# Mutating a minibinder against a C51 peptidase

The target was a peptidase C51 domain-containing protein from Microbacteriaceae.

Target sequence: MRDSFTAPTQAQLDEAAAQARALAAAQAEREAREAQQAHAANSGGADGTSSAVTPRAEGDDYPWRDQLSDEQGGGLSPLRYYYRECVDFVAWRLNRDRGSTGPFIWNWATLTPGAGSAYAWAGQWATHGWRTSGTPVPGSVAWFTGNHVAYVQSVNSDGTVSLEEYNWGHSHAYNRRTIPASSVALFLYPPA

Starting binder sequence: QYYFDFTDEEAEEFQMKLAIAHLLIGLFKKPVELSFRGGSITLTPEEFQDAMKEFDKRFGKYFR

Co-folded model of the target and the binder:
């Protein structure tokens, strides 16, 4: 008997647990490899139907692309993330897809209270009881353990996902790439 | 209250452990043990949320 307020289904729990164990194992292996390299050096995701298969509208529609980044002395967007960071772009896309583009329903406080950096997003989803999966859907968030998030624009039949993102490679700019779904650590489904 | 006395490299290493532990505690709603450089601490879900908030406040600018 679980004491939870809004629990994911048992299937969601089992899949997320498997992903969490795989991520923990990969992290442990990376740490072991890096430690070994330090000593020796001189001597470390797909299927859907219906709206789940429908590609989302693409292109740089981020409303604040002309604002200064934090490095340039800029501040917080209306979503309460810093301008032109990966998290602000993805939060914008979650609002766009909901039609909540003023007033915004998805922002730092509603998505990621207390810790809004990209590394925290998967744990924030889990804490909310929102769906996560190894299977992508268009409109989901691709979460990477390397402190990055991207927007899944389309899920392709060849096992890849087409991503849109900001700040890939510390660019503070819009980027697109198509990568294997299996290289994404977890997909965070749009909150209901 | 949690205090993190980390170099930038230690913070980067720790954030990945913190992110995985955060996911696990969110999924299973049980205390989690964090081990780092020979020390360990067991945190309840509420204690973990407080530690996470403090870590992100101190080091979040390095992970944006």
């Amino acid at each position: 008997m679980r004491d939870s307020f809004t629990a994911p289904t048992q299937a969601q729990l089992d899949e997320a647990a498997a992903q969490a164990r795989a991520l923990a194992a990969a992290q442990a292996e990376r740490e072991a490899r890096e430690a070994q390299q330090a000593h020796a050096a001189n001597s470390g995701g797909a299927d859907g139907t219906s709206s789940a298969v429908t590609p989302r509208a693409e292109g740089d529609d981020y409303p604040w692309r002309d604002q200064l980044s934090d490095e340039q002395g800029g501040g917080l967007s209306p979503l309460r993330y810093y301008y032109r960071e990966c998290v602000d772009f993805v939060a914008w896309r979650l609002n766009r897809d909901r039609g909540s583009t003023g007033p915004f329903i998805w922002n730092w406080a509603t998505l990621t209270p207390g810790a809004g950096s990209a590394y925290a997003w998967a744990g924030q989803w889990a804490t909310h009881g929102w769906r996560t999966s190894g299977t992508p859907v268009p409109g989901s968030v691709a979460w990477f353990t390397g402190n990055h998030v991207a927007y899944v624009q389309s899920v392709n039949s060849d096992g890849t996902v087409s991503l849109e993102e900001y700040n890939w490679g510390h660019s503070h700019a819009y980027n697109r790439r198509t990568i294997p779904a299996s290289s994404v650590a977890l997909f965070l489904y749009p909150p209901a | 209250q949690y205090y993190f006395d980390f170099t930038d490299e230690e913070a980067e290493e720790f954030q990945m452990k913190l992110a995985i532990a955060h996911l696990l505690i969110g999924l299973f709603k049980k205390p989690v043990e964090l081990s780092f450089r020979g020390g360990s601490i067991t945190l309840t879900p509420e204690e973990f949320q407080d530690a996470m908030k403090e870590f992100d406040k101190r080091f979040g600018k390095y992970f944006r």

Nothing was measured in a laboratory: all structures and outcomes were computed predictions.

## Round 1

The binder's first helix received three mutations: glutamine 15 to methionine, methionine 16 to isoleucine and leucine 24 to isoleucine. The original residues touched target Tyr119, Thr145 and Ala20, respectively.

The variant was a far better predicted binder and became the parent. In a shifted pose, Met15 reached target Tyr119 and Asn147, Ile16 met target Pro8 and Leu13, and Ile24 met target Leu23. Broader nonpolar packing probably helped, though no single mutation could be credited.

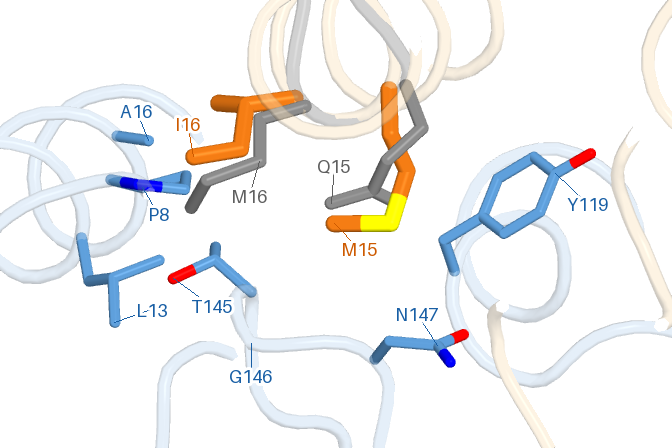
Methionine 16 to isoleucine and glutamine 15 to methionine near target Pro8, Leu13 and Tyr119, with the old binder overlaid on the new pose (old side chains gray, new orange, target blue). These views use one predicted model apiece and draw its polar contacts as dashes; the discussion ignores those that don't recur across predictions.

## Round 2

Isoleucine 20, which lay against target Ala16, Gln19 and Ala20, was mutated to valine, alongside lysine 29 to histidine and arginine 37 to lysine. Lys29 had grazed target Ala126 and Thr127; Arg37 had no lasting partner.

The modelled interaction became much weaker. Val20 kept only target Ala16, and neither loop residue held a contact. Valine may have been too short to cover this stretch of target helix.

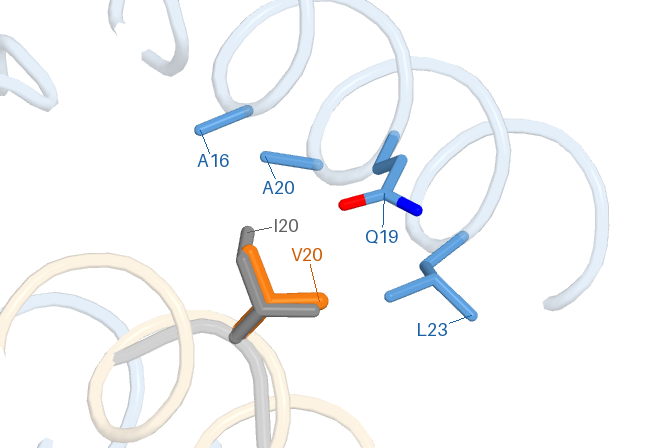
Isoleucine 20 to valine beside target Ala16, Gln19 and Ala20.

## Round 3

This round combined glutamate 10 to leucine, glycine 26 to serine and lysine 53 to methionine. Glu10 was unengaged, Gly26 brushed target Ala126 and Thr127, and Lys53 brushed target Gly114.

The set was predicted to impair binding severely. Yet Ser26 hydrogen-bonded to target Thr127 and the Gly123 backbone, and Met53 rested on target Gly114. These contacts did not explain the loss.

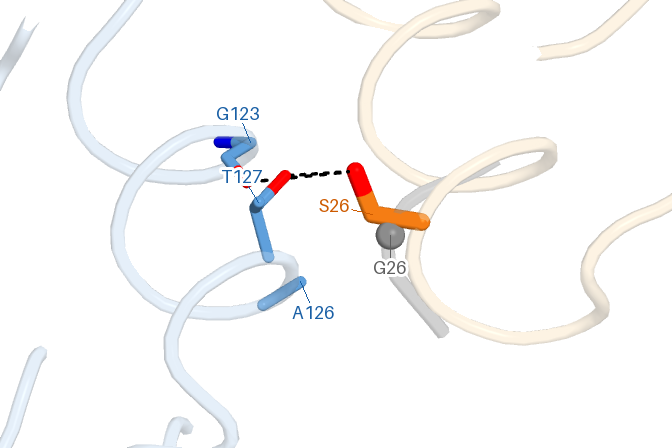
Glycine 26 to serine near target Gly123, Ala126 and Thr127.

## Round 4

The mutations were isoleucine 16 to aspartate, aspartate 56 to glutamate and phenylalanine 63 to asparagine. Ile16 had touched target Pro8 and Leu13, Asp56 had hydrogen-bonded to target Gly116, Ser117 and Tyr119, and Phe63 had covered target Tyr119 and Asn147.

A poorer predicted binder resulted. The pose moved, taking Asp16 to target Thr145 and Asn63 to target Tyr81, while Glu56 still bonded to target Ser117 and Tyr119. Losing two hydrophobic side chains was the likelier cost.

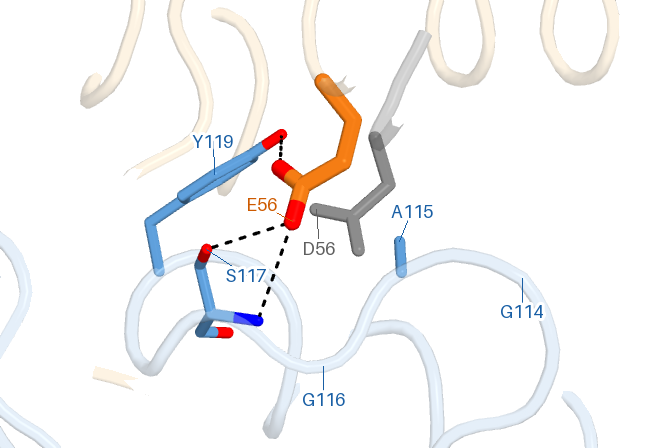
Aspartate 56 to glutamate beside target Gly116, Ser117 and Tyr119.

## Round 5

Glutamate 9, which skimmed the target's N-terminus, was changed to lysine, isoleucine 16 to valine and isoleucine 24 to tryptophan. Ile16 had sat on target Pro8 and Leu13, and Ile24 on target Leu23.

Predicted binding was about the same, and the parent was kept. Lys9 met target Phe5, Val16 retained only target Pro8, and Trp24 stayed on target Leu23. Small gains and losses may have cancelled.

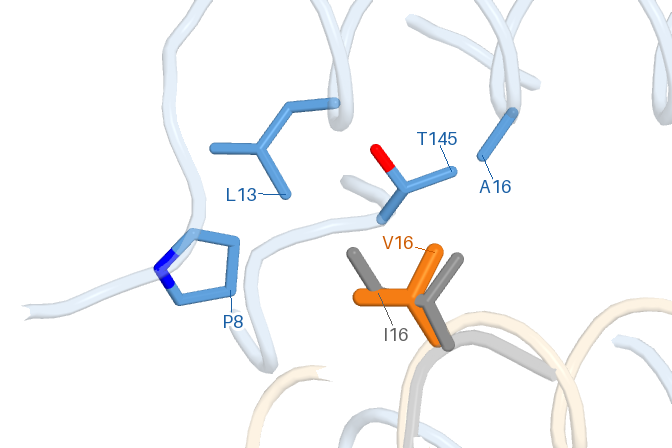
Isoleucine 16 to valine near target Pro8 and Leu13.

## Round 6

Alanine 19 to lysine, leucine 23 to threonine and methionine 52 to leucine came together. Ala19 had faced target Trp143, binder Leu23 had nestled among target Ala20, Leu23, Ala122 and Leu186, and Met52 had touched target Ala115 and Tyr119.

They were predicted to diminish binding greatly, and the binder could not be placed reliably. Charged or polar groups plausibly suited the nonpolar surroundings of positions 19 and 23 poorly.

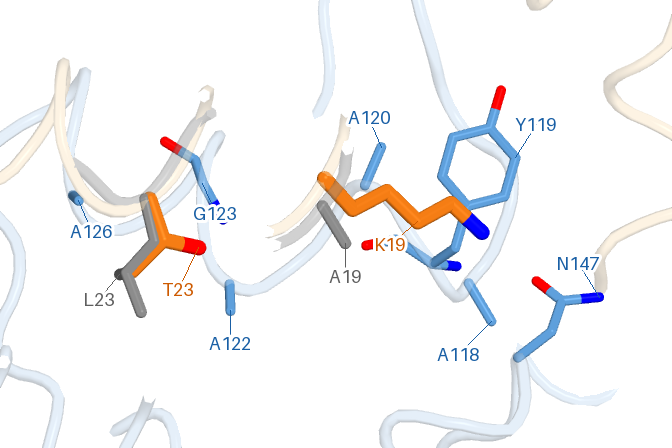
Leucine 23 to threonine and alanine 19 to lysine, overlaid on the parent's pose near target Tyr119 and Ala122.

## Round 7

Next came isoleucine 16 to lysine, leucine 23 to arginine and arginine 37 to serine. The first two had occupied nonpolar sites by target Leu13 and Leu186, respectively; the third lacked a partner.

The variant was a far poorer predicted binder, without a dependable pose. Burying positive charges in those sites was probably too costly.

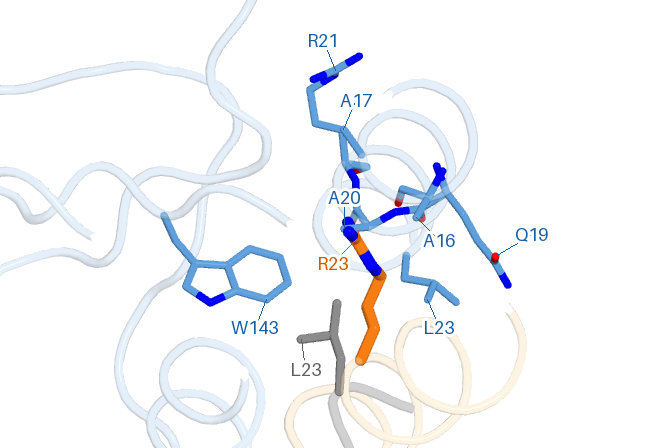
Leucine 23 to arginine, overlaid on the parent's pose near target Ala20, Leu23 and Trp143.

## Round 8

Aspartate 56, hydrogen-bonded to target Gly116, Ser117 and Tyr119, was mutated to serine, with lysine 29 to tyrosine and glycine 60 to arginine. Lys29 had grazed target Ala126 and Thr127, and Gly60 target Ser117.

The modelled interaction weakened sharply. None of the new residues held a contact, the pose shifted, and binder Phe55 and Phe63 left target Tyr119 and Asn147, respectively. Serine likely lacked the reach to replace the carboxylate.

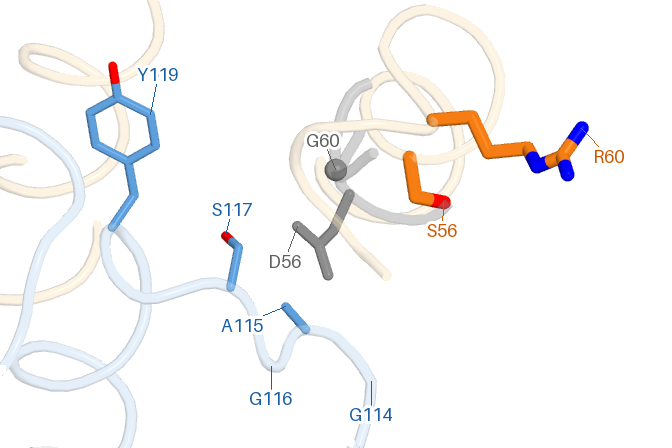
Aspartate 56 to serine and glycine 60 to arginine near target Ser117 and Tyr119.

## Round 9

Methionine 15 to leucine and histidine 22 to phenylalanine accompanied aspartate 56 to glutamate. Met15 had touched target Tyr119 and Asn147, His22 target Gly123 and Gln124, and Asp56 the target loop around Ser117.

Together they were predicted to impair binding greatly. Leu15 and Phe22 kept those partners, but in a shifted pose Glu56 bonded only to target Ser117, and binder Phe63 lost its packing. That displacement may explain the decline, though its source was not isolated.

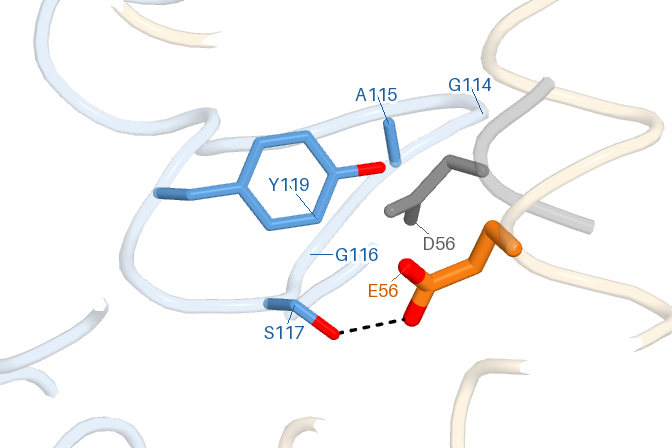
Aspartate 56 to glutamate near target Ala115, Ser117 and Tyr119.

## Round 10

Glutamine 49 to tyrosine and glutamate 54 to alanine, both at unengaged positions, were combined with aspartate 56 to glutamate, at the site bonded to target Gly116, Ser117 and Tyr119.

The combination was predicted to boost binding, and this variant became the parent. Tyr49 lay against target Thr127 and hydrogen-bonded to it, while Glu56 kept bonds to target Ser117 and Tyr119. Binder Glu12 also gained contact with target Pro8. Tyrosine's reach and hydroxyl plausibly supplied an extra anchor, although it was not tested alone.

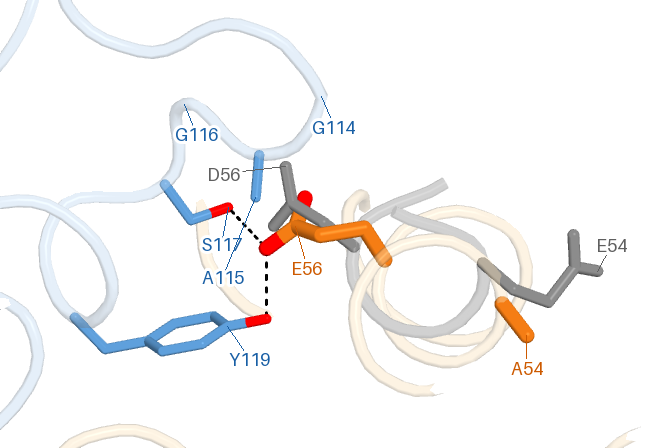
Aspartate 56 to glutamate and glutamate 54 to alanine, with target Ser117 and Tyr119.

## Round 11

The mutations were tyrosine 3 to asparagine, isoleucine 24 to lysine and arginine 37 to lysine. Only Ile24 had a regular partner, target Leu23.

The modelled interaction was essentially unchanged, so the parent stayed. Lys24 still touched target Leu23, presumably through the hydrocarbon part of its side chain.

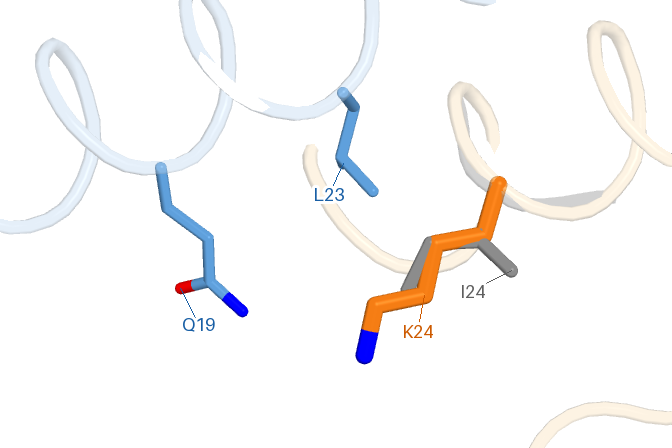
Isoleucine 24 to lysine beside target Gln19 and Leu23.

## Round 12

This round changed alanine 19 to arginine, lysine 29 to leucine and phenylalanine 59 to isoleucine. Ala19 had fitted against target Tyr119 and Trp143, Lys29 had hydrogen-bonded to the target's Thr127 backbone, and Phe59 had no consistent contact.

A much poorer predicted binder emerged, with no trustworthy pose. As in round 6, a long, charged residue at position 19 probably could not fit against the target's aromatic surface.

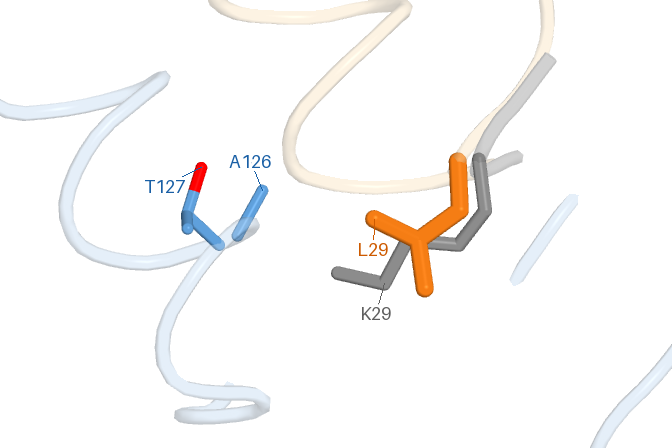
Lysine 29 to leucine, overlaid on the parent's pose near target Ala126 and Thr127.

## Round 13

Glutamate 12, resting on target Phe5 and Pro8, was mutated to aspartate. Lysine 29 to arginine and tyrosine 49 to histidine altered two hydrogen-bond partners of target Thr127.

These mutations were predicted to diminish binding sharply. Asp12 lost its contacts, and Arg29 and His49 made only glancing ones. Releasing target Thr127 and loosening the hold on the target's N-terminal segment probably both mattered.

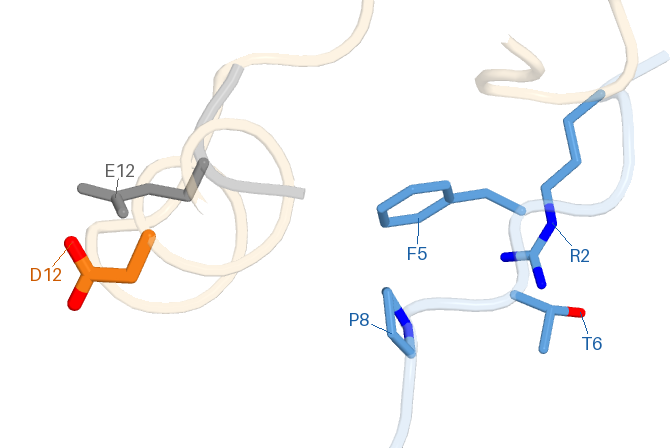
Glutamate 12 to aspartate near target Phe5 and Pro8.

## Round 14

Four mutations were made: glutamate 12 to methionine, alanine 19 to histidine, phenylalanine 59 to glutamate and arginine 64 to methionine. Glu12 had touched target Phe5 and Pro8, and Ala19 target Tyr119 and Trp143. Phe59 was free, while Arg64 formed a salt bridge with target Asp70.

The modelled interaction grew far weaker. Met12 and His19 kept their predecessors' partners, and Glu59 paired with target Arg2, but Met64 touched only target Tyr82. The lost salt bridge or crowding at position 19 may have outweighed the gains.

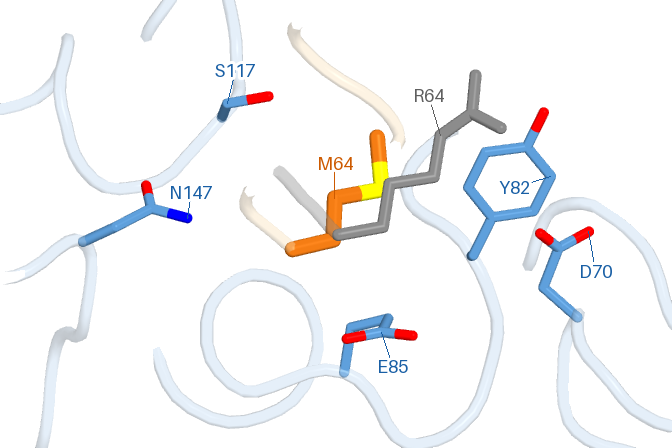
Arginine 64 to methionine near target Asp70, Tyr82 and Glu85.

## Round 15

Glutamate 13 was changed to lysine, phenylalanine 55 to valine and phenylalanine 59 to isoleucine. Glu13 had grazed target Gln12, Phe55 had leaned on target Tyr119, and Phe59 had no partner.

The changes were predicted to impair binding. Lys13 and Val55 held no contacts, while Ile59 reached target Tyr119, apparently an inadequate substitute for the ring at position 55.

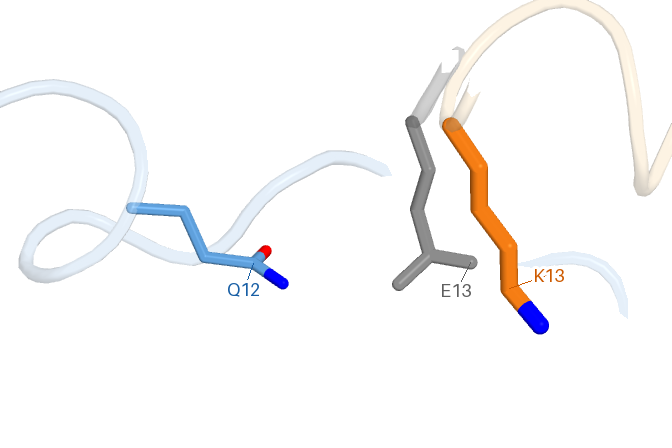
Glutamate 13 to lysine beside target Gln12.

## Round 16

This round combined isoleucine 24 to lysine, isoleucine 25 to valine, phenylalanine 59 to tyrosine and tyrosine 62 to methionine. Ile24 had touched target Leu23 and Tyr62 target Phe5; the others were unengaged.

The modelled interaction became stronger, making this variant the parent. Lys24 stayed on target Leu23, Met62 merely brushed target Arg2, and Val25 and Tyr59 found no partners. The contacts offered no clear reason for the gain.

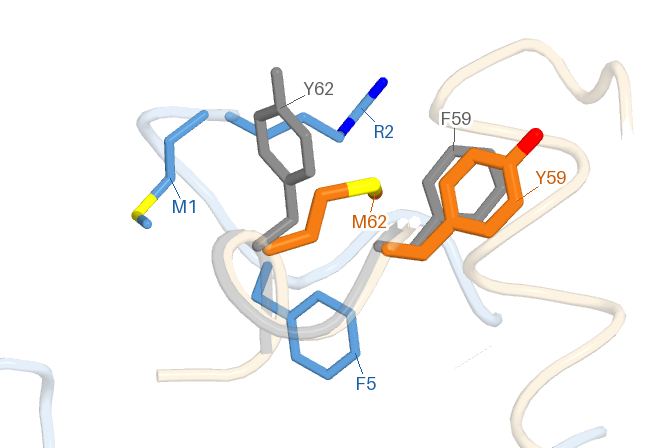
Tyrosine 62 to methionine and phenylalanine 59 to tyrosine, with target Arg2 and Phe5.

## Round 17

Isoleucine 16, seated on target Pro8 and Leu13, was mutated to leucine, with aspartate 50 to glutamate and methionine 62 to lysine. Asp50 had been free, and Met62 had grazed target Arg2.

Predicted binding held roughly level, and the parent was retained. Leu16 added target Gln12 and Thr145, Glu50 stayed free, and Lys62 skimmed target Phe5. Either aliphatic isomer seemed adequate at position 16.

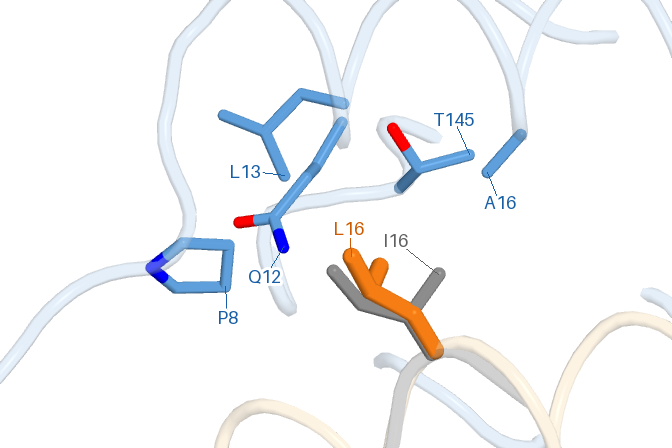
Isoleucine 16 to leucine among target Pro8, Gln12, Leu13 and Thr145.

## Round 18

The mutations were glutamate 12 to aspartate, glutamate 13 to methionine, leucine 27 to lysine and phenylalanine 28 to proline. Glu12 had touched target Pro8, and Glu13 had grazed target Gln12. Leu27 and Phe28 had shared target Leu23, with Leu27 also reaching target Gln27 and Ala126.

The result was a far poorer predicted binder whose placement was uncertain. Proline may have distorted the helix end, while lysine brought charge into a largely nonpolar contact.

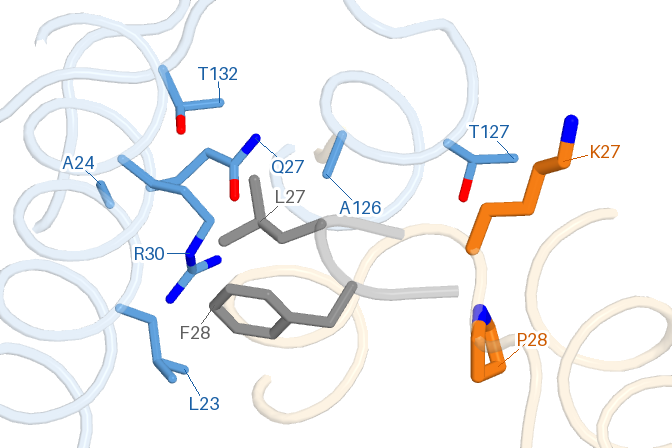
Leucine 27 to lysine and phenylalanine 28 to proline, overlaid on the parent's pose near target Leu23, Gln27 and Ala126.

## The final design and what the target favored

The best design came from round 16 and carried the mutations of rounds 1, 10 and 16. It was a far better predicted binder than the start, with a confidently modelled interface.

Final binder sequence: QYYFDFTDEEAEEFMIKLAIAHLKVGLFKKPVELSFRGGSITLTPEEFYDAMKAFEKRYGKMFR

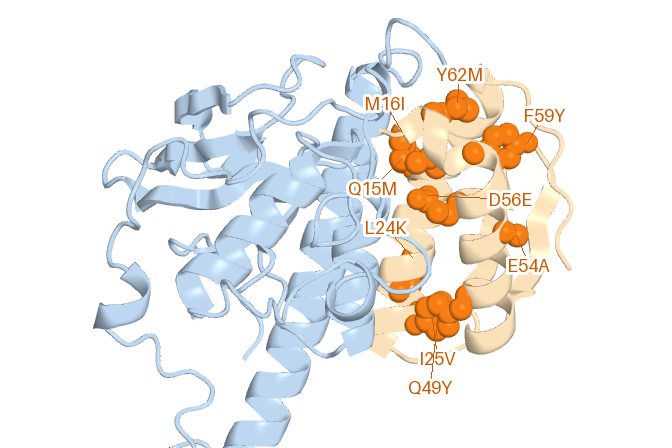
The final complex, with the target pale blue, the binder pale orange and side chains that differ from the start as orange spheres.

Because mutations came in groups, preferences at single positions remain inferences. On the binder's first helix, the predictions favored a largely nonpolar face: a small alanine at 19 against target Tyr119 and Trp143, isoleucine or leucine at 16, and Ile20, Leu23, Leu27 and Phe28 along the target helix spanning Ala16 to Gln27. Binder Met15, Leu18, Phe55 and Phe63 gathered around target Tyr119, while position 24 tolerated isoleucine, tryptophan or lysine.

Around that core, they favored polar anchors on the binder: a carboxylate at 56 for target Ser117 and Tyr119, His22 for the target's Gly123 backbone, Lys29 and Tyr49 for target Thr127, and Arg64 for target Asp70.

The predictions disfavored designs with bulk or charge at binder position 19, polar or charged residues at 16, 23 or 27, shorter side chains at 12 or 20, serine at 56, proline at 28, or no aromatic ring at 55 or 63.